Engineer: The site is a helical surface on RNA polymerase subunit sigma-70 from Eubacteriales, where aromatic and aliphatic side chains lie among charged and polar ones. How does a binder cover the greasy parts while satisfying their polar neighbours?

The target sequence is MIDTIEKIKQGDLKAFEILFNEYKDKAFKTAYLITHNKDISEDIVQETFTACYLNIKKLKHPEYFKTWFYKILTRNAWKYSAKLKQEVAIDNIYDKVEEINFKNTQHNIEYFDNPTLNEEIKKLNINLQTTLILYYYNELTVKEIAKVMQCFEGTVKSRLHTARNKLKNALAENNFFMEGL

The starting 74-residue minibinder is SKLIELIEEVLNSDDPKQAKTGLVKLIVYLIYYGGDKEIMEELFKFLQENSNSPDFKEKAKKLLKKIKKDFIKR

This is the structural model for those sequences.
């Protein structure tokens, strides 16, 4: 991947397509797990890759691309998540989200296919939710998540502990999810 | 269509930075949705050759007017 990043800095189209294909599906699902909206998630992904291409020359150390990328992605997802909450107060956006969620479940990884788990994650505050997604879905280390979310590693560990406990308590009535915690 | 909207964003841009941003948005859209490969290659070639050109905006508008025209003829 380091060679690919350096080629993108030089304007190489094939290198950018390689990067895009490496990250696009996980980027979409990460955005979707945060916003629960297909169209918004597509906008987040497009905005993230546009920002990556325009700013990739500012990334001096290509080995940090992953944390740099997820930092941009989560900031965009949080921006749209805040807008989405305001639009729910104005429009009945729940009807649209439910319809989109139904159509999307067939693309999802089985960890996050279950509507019950997704609903419980959705109830967590945005910091707990994002930490849990980055750790379990995106498989980032505590150190990487700390860089992405601009906090101490101790804060990440605390958020994981709190999120897991809240999910355990919420899922005690459902045997399926006890295996993954 | 979304493709036409992104083309219009570049055509209506006020400065080279807006034109470049819109052109990159268009490329990302085409890659994401599996768009026309000839259009993608033409846009990338244009970016590679003209990114630092003082007349980037005007050249980008000329290119996208041509692409829009060809798309409408289909």
């Amino acid at each position: 991947m380091i060679d690919t990043i350096e080629k993108i800095k030089q304007g190489d189209l094939k290198a950018f397509e390689i990067l895009f294909n490496e990250y696009k599906d996980k980027a979409f699902k990460t955005a979707y797990l945060i916003t629960h909206n297909k169209d918004i998630s597509e906008d987040i992904v497009q905005e993230t890759f546009t920002a990556c291409y325009l700013n990739i020359k500012k990334l001096k150390h290509p080995e940090y691309f992953k944390t740099w990328f997820y930092k941009i992605l989560t900031r965009n997802a949080w921006k749209y998540s805040a807008k989405l909450k305001q639009e729910v107060a104005i429009d009945n956006i729940y009807d649209k989200v439910e319809e989109i969620n139904f159509k999307n479940t067939q693309h999802n990884i089985e960890y996050f296919d279950n509507p019950t788990l997704n609903e419980e994650i959705k109830k967590l505050n945005i910091n707990l939710q994002t930490t849990l997604i980055l750790y379990y879905y995106n498989e980032l280390t505590v150190k990487e998540i700390a860089k992405v979310m601009q906090c101490f590693e101790g804060t990440v560990k605390s958020r994981l502990h709190t999120a897991r406990n809240k999910l355990k308590n919420a899922l005690a009535e459902n045997n399926f999810f006890m295996e993954g915690l | 269509s979304k493709l036409i909207e992104l083309i219009e964003e570049v055509l209506n841009s006020d400065d080279p930075k807006q034109a470049k941003t819109g052109l990159v948005k268009l490329i990302v859209y085409l890659i994401y949705y599996g768009g026309d490969k000839e259009i993608m290659e033409e846009l990338f070639k244009f970016l590679q050759e003209n990114s630092n050109s003082p007349d980037f905006k005007e050249k980008a508008k000329k290119l996208l007017k041509k692409i829009k025209k060809d798309f409408i003829k289909r």

Analyst: Every structure here, and every gain, loss or lack of change, is a computational estimate, not a measurement. The binder's second helix runs along the site, with K20 and T21 on target L54, V24 and V28 in the middle, and I31, Y32 and Y33 toward target F20 and E42. Its third helix adds F44 and L47.

Engineer: What happens with V24E+K25Y+I31V+M40F?

Analyst: The predicted effect is strongly negative, and no reliable pose remains. Binder V24 originally rests on target T50, Y53 and L54, so glutamate may bury a charge there, but the other mutations could share the blame.

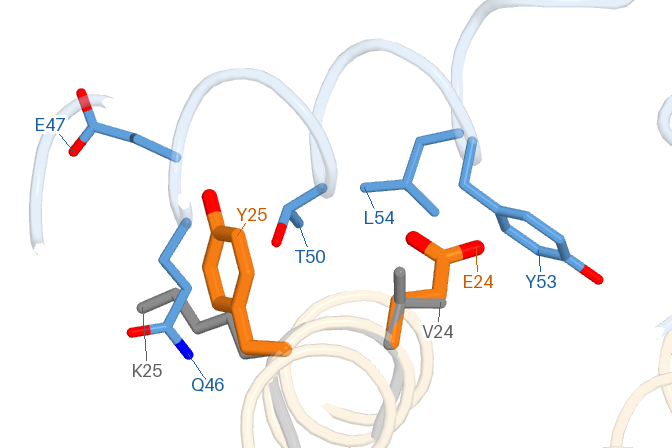
Binder V24E and K25Y, overlaid on the earlier pose near target T50, Y53 and L54, with old side chains gray, new ones orange and target residues blue. Here and below, any dashes link polar atoms that lie close in one sampled model; the text goes by what most predictions agree on, which may be fewer bonds.

Engineer: And V28L alone?

Analyst: It is predicted to be severely damaging. Binder V28 nestles against target F16, Q46 and F49, whereas the leucine variant cannot be placed with confidence. Both are hydrophobic, so I infer that size and shape matter here.

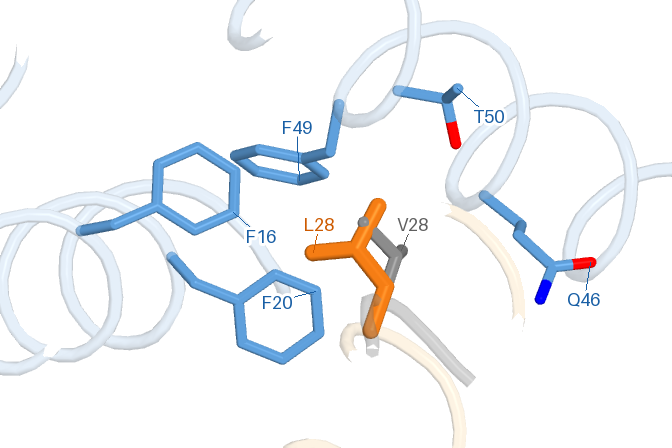
Binder V28L beside target F16, Q46 and F49.

Engineer: How does T21Y+K25N fare?

Analyst: The pair is predicted to diminish binding. Binder Y21 reaches target T50 as well as L54, and N25 hydrogen-bonds to target Q46 and T50. Those added contacts don't explain the decline.

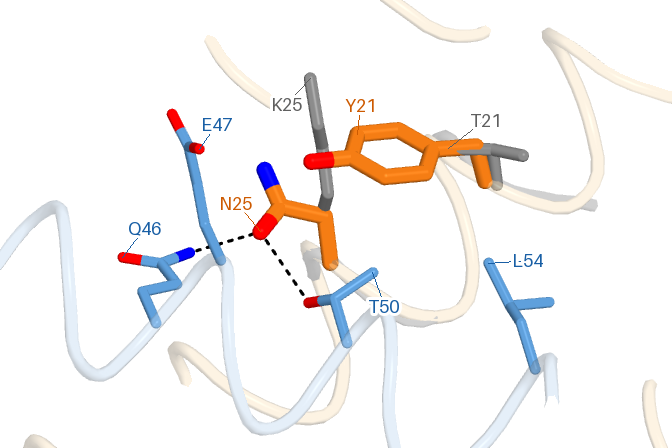
Binder T21Y and K25N near target Q46, T50 and L54.

Engineer: What about reversing a charge with K25E?

Analyst: This is predicted to diminish binding sharply. The binder's lysine lies against target T50, and with glutamate no dependable pose emerges. Repulsion from nearby target E47 is a plausible cause.

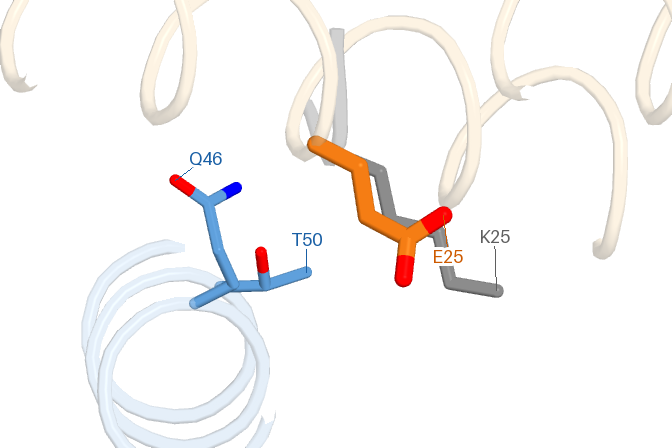
Binder K25E beside target Q46 and T50.

Engineer: What does L6N+V28P do?

Analyst: The predicted effect is heavily negative, leaving the docking uncertain. Binder L6, in the first helix, has no lasting target contact. Proline at 28 is the likelier culprit, since it lacks the backbone NH a helix needs, though this trial doesn't isolate it.

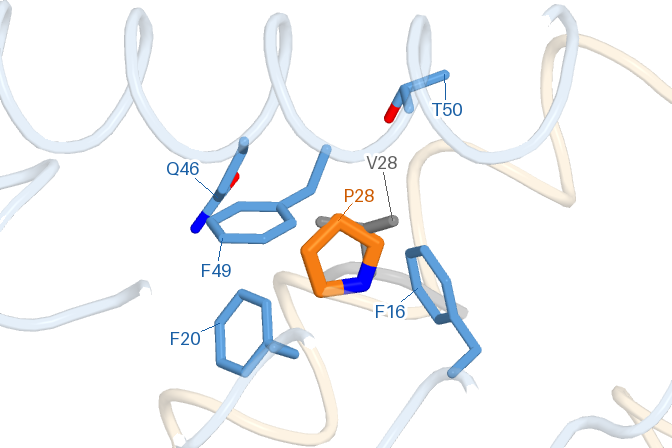
Binder V28P near target F16, Q46 and F49.

Engineer: How about K25R+I31F?

Analyst: It is predicted to be advantageous and becomes the incumbent. Binder F31 meets target F16, E17 and F20, as isoleucine does, but offers an aromatic face. R25 keeps the positive charge while only grazing target T50, and binder F44 gains contact with target K14. Better ring packing may help, but neither mutation can claim the credit alone.

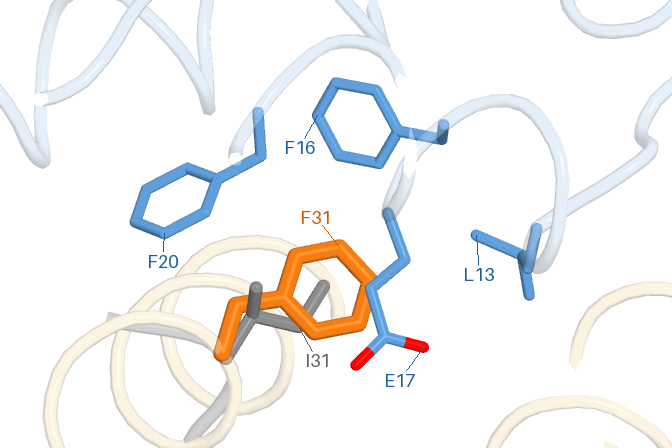
Binder I31F against target F16, E17 and F20.

Engineer: From there, what of V24L+V28I+F31L+F44V?

Analyst: The set is predicted to be very damaging, with no trustworthy pose. It enlarges both of the binder's central valines and removes the rings lying on target F16 and L13. Preserving hydrophobicity is apparently not enough.

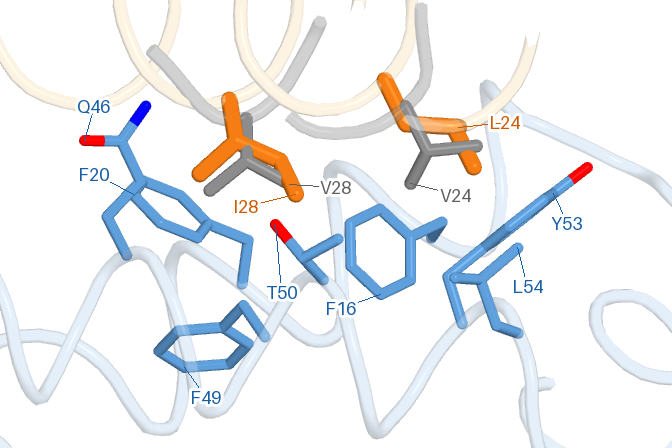
Binder V24L and V28I facing target F16, F49, T50 and Y53.

Engineer: And Y29F?

Analyst: It is predicted to be tolerated, with essentially no change, so the incumbent stays. Either ring on the binder merely brushes target Q46, suggesting that the hydroxyl contributes little.

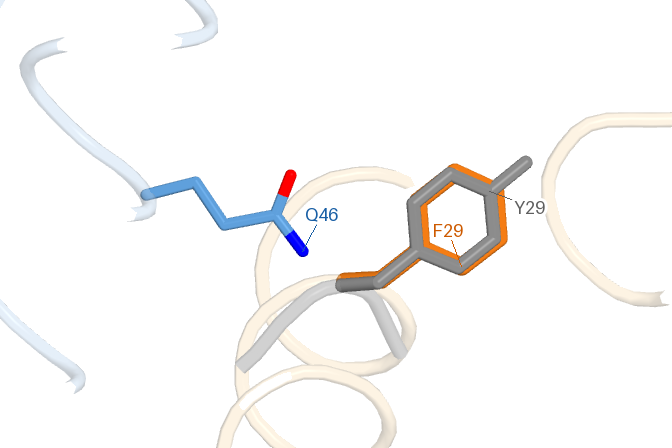
Binder Y29F beside target Q46.

Engineer: What comes of R25T+F31Y+Y32M+Q48K?

Analyst: These are predicted to diminish binding greatly. Binder T25 gains a backbone hydrogen bond with target Q46, Y31 keeps its neighbours, and M32 extends to target V45 and Q46. The third helix, however, loses contacts: binder K48 has no steady partner, E41 and F44 leave target K14, and L47 leaves target L13. That loosening may outweigh the gains.

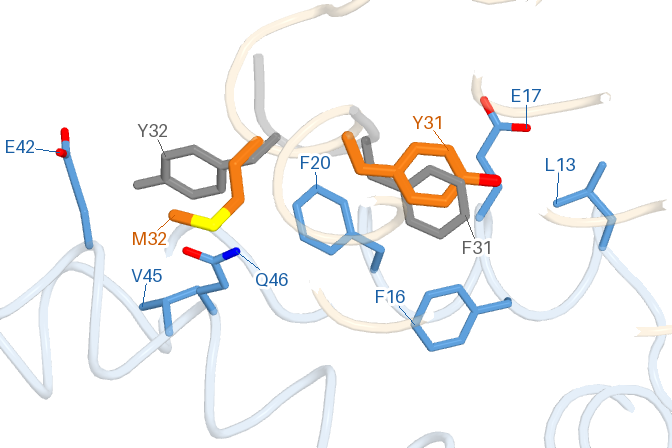
Binder F31Y and Y32M near target F16, F20, E42 and V45.

Engineer: How does I27V+Y32E compare?

Analyst: Its predicted effect is strongly negative. Binder V27 loses a faint contact with target L13. Binder E32 still touches target F20 and forms a salt bridge with target K24, but no longer lies against target E42, whose hydrogen bond to binder Y33 also disappears. An acid may be unwelcome so near that glutamate.

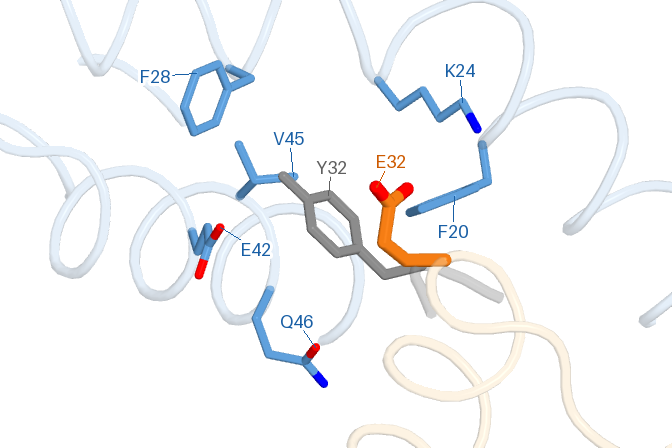
Binder Y32E among target F20, K24 and E42.

Engineer: And K20R+R25Q+F31W+F44Y?

Analyst: The combination is predicted to be damaging. Binder R20 and W31 retain their predecessors' partners, Q25 makes a backbone hydrogen bond with target Q46, and Y44 hydrogen-bonds to target E17. Binder V24 loses target L54, so the larger rings may shift the helix, but the cause is unresolved.

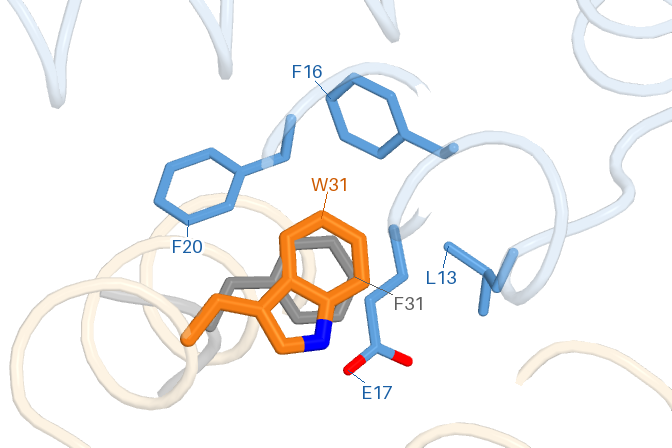
Binder F31W beside target F16, E17 and F20.

Engineer: What does F44M do by itself?

Analyst: It is predicted to boost binding and joins the incumbent. Like phenylalanine, the binder's methionine contacts target L13 and K14, and binder Q48 now settles against target L13 too. A flexible, unbranched side chain probably lets the third helix sit more snugly.

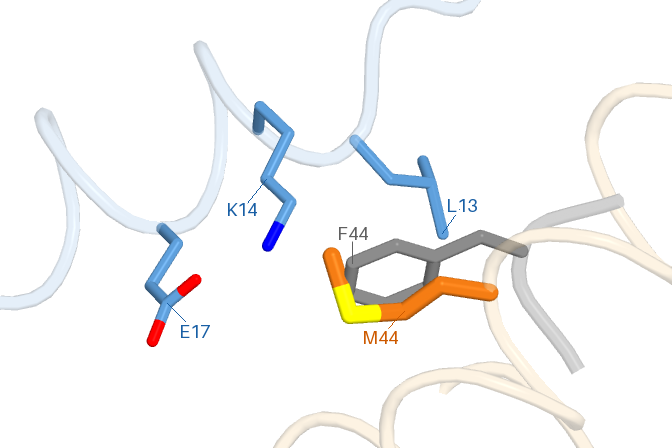
Binder F44M next to target L13 and K14.

Engineer: With that in place, what about V24L?

Analyst: The predicted effect is negative. Binder L24 adds target L54 to the valine's T50 and Y53, and R25 gains a backbone hydrogen bond with target Q46. Yet binder K20 loses target L54, and binder L47 loses target Y53. The extra bulk seems to displace its neighbours.

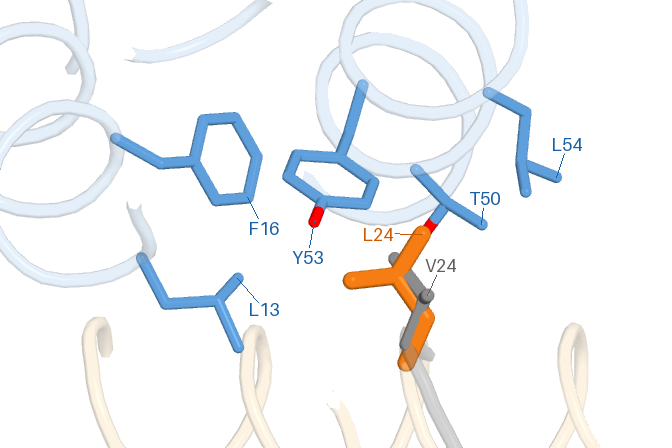
Binder V24L against target T50, Y53 and L54.

Engineer: And K2L+I27L?

Analyst: This pair is predicted to diminish binding. Binder L2 newly skims target Q46, which binder Y32 also reaches, and L27 presses more fully on target L13. Binder L47 again parts from target Y53, which may be the cost.

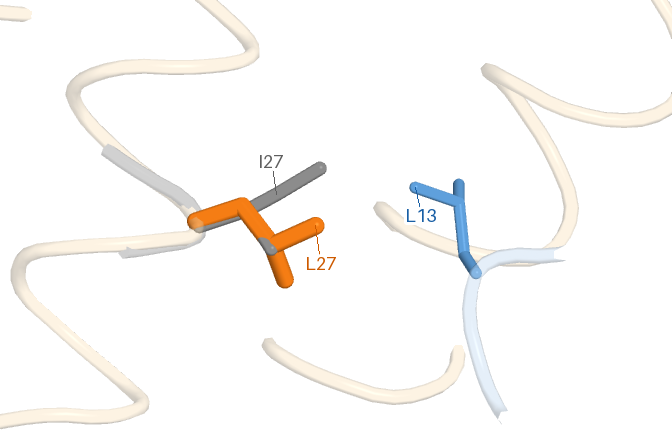
Binder I27L beside target L13.

Engineer: What happens with K20N+Q48F?

Analyst: It is predicted to be highly damaging, and the binder has no convincing placement. In the incumbent, binder K20 leans on target L54, while binder Q48 hydrogen-bonds to the backbone of target L13. Asparagine has less reach and phenylalanine's ring cannot make that bond, so either could be responsible.

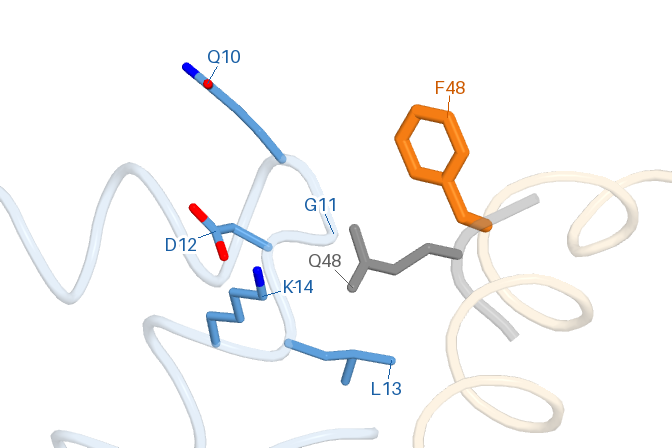
Binder Q48F near target G11, D12 and L13.

Engineer: What about K37P?

Analyst: The mutation is predicted to be tolerated but brings no clear gain, and it isn't kept. Neither residue at this third-helix position holds a target contact, though binder Q48 picks up target G11. Proline probably fits because it sits near the helix's start.

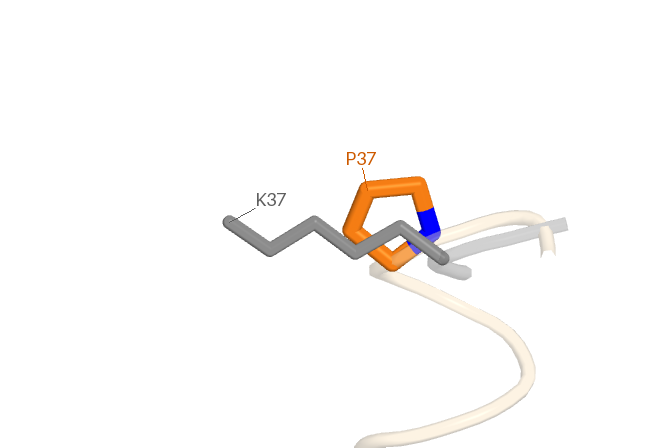
Binder K37P, with no target residue close enough to draw.

Engineer: And L6H+Y29F+M40K+D70E?

Analyst: Together they are predicted to be advantageous, and all enter the incumbent. Binder H6 hydrogen-bonds to target Q46, and K40 turns methionine's glancing contact with target E17 into a salt bridge. F29 still just brushes target Q46, and E70, in the fourth helix, has no steady partner. Binder R25 also engages target Q46, while V28 reaches target F20. The new polar pairings are plausible contributors, though neither is isolated.

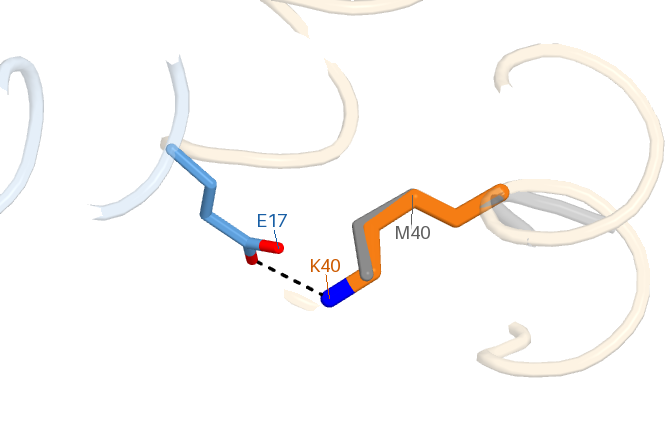
Binder M40K beside target E17.

Engineer: Which design is best overall?

Analyst: The one carrying L6H+K25R+Y29F+I31F+M40K+F44M+D70E. It is predicted to bind far better than the start, with a confidently modelled interface.

Its sequence is SKLIEHIEEVLNSDDPKQAKTGLVRLIVFLFYYGGDKEIKEELMKFLQENSNSPDFKEKAKKLLKKIKKEFIKR

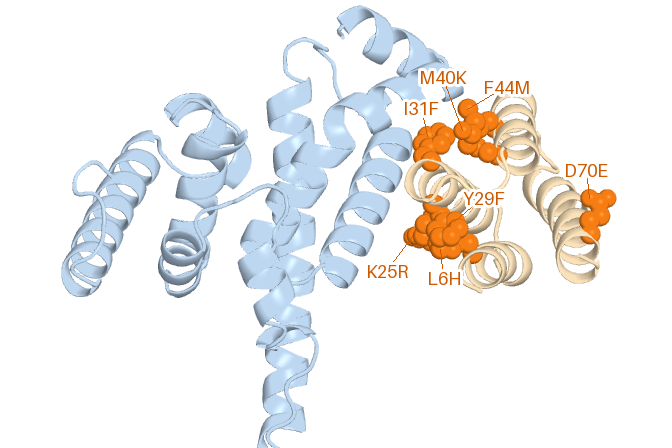
The final complex, with the target pale blue, the binder pale orange and side chains that differ from the start as orange spheres.

Engineer: So what does this target want from a binder?

Analyst: The predictions favor a closely fitted hydrophobic centre: valine at binder 24 against target T50 and Y53, and valine at 28 against target F16, F20, Q46 and F49. Beside them, they favor binder F31 and Y32 around target F20, flexible M44 on target L13 and K14, and L47 on target L13 and Y53.

Around that centre, the favored design has binder H6 and R25 at target Q46, Y33 at target E42, K40 at target E17, K20 and T21 on target L54, and Q48 by target G11, although these positions are mostly supported by combined mutations or contacts alone. The predictions argue against leucine at binder 24 or 28 and glutamate at 25, and less directly against acids at 24 or 32 and proline at 28. They also warn against adding a contact at the expense of the packing around it.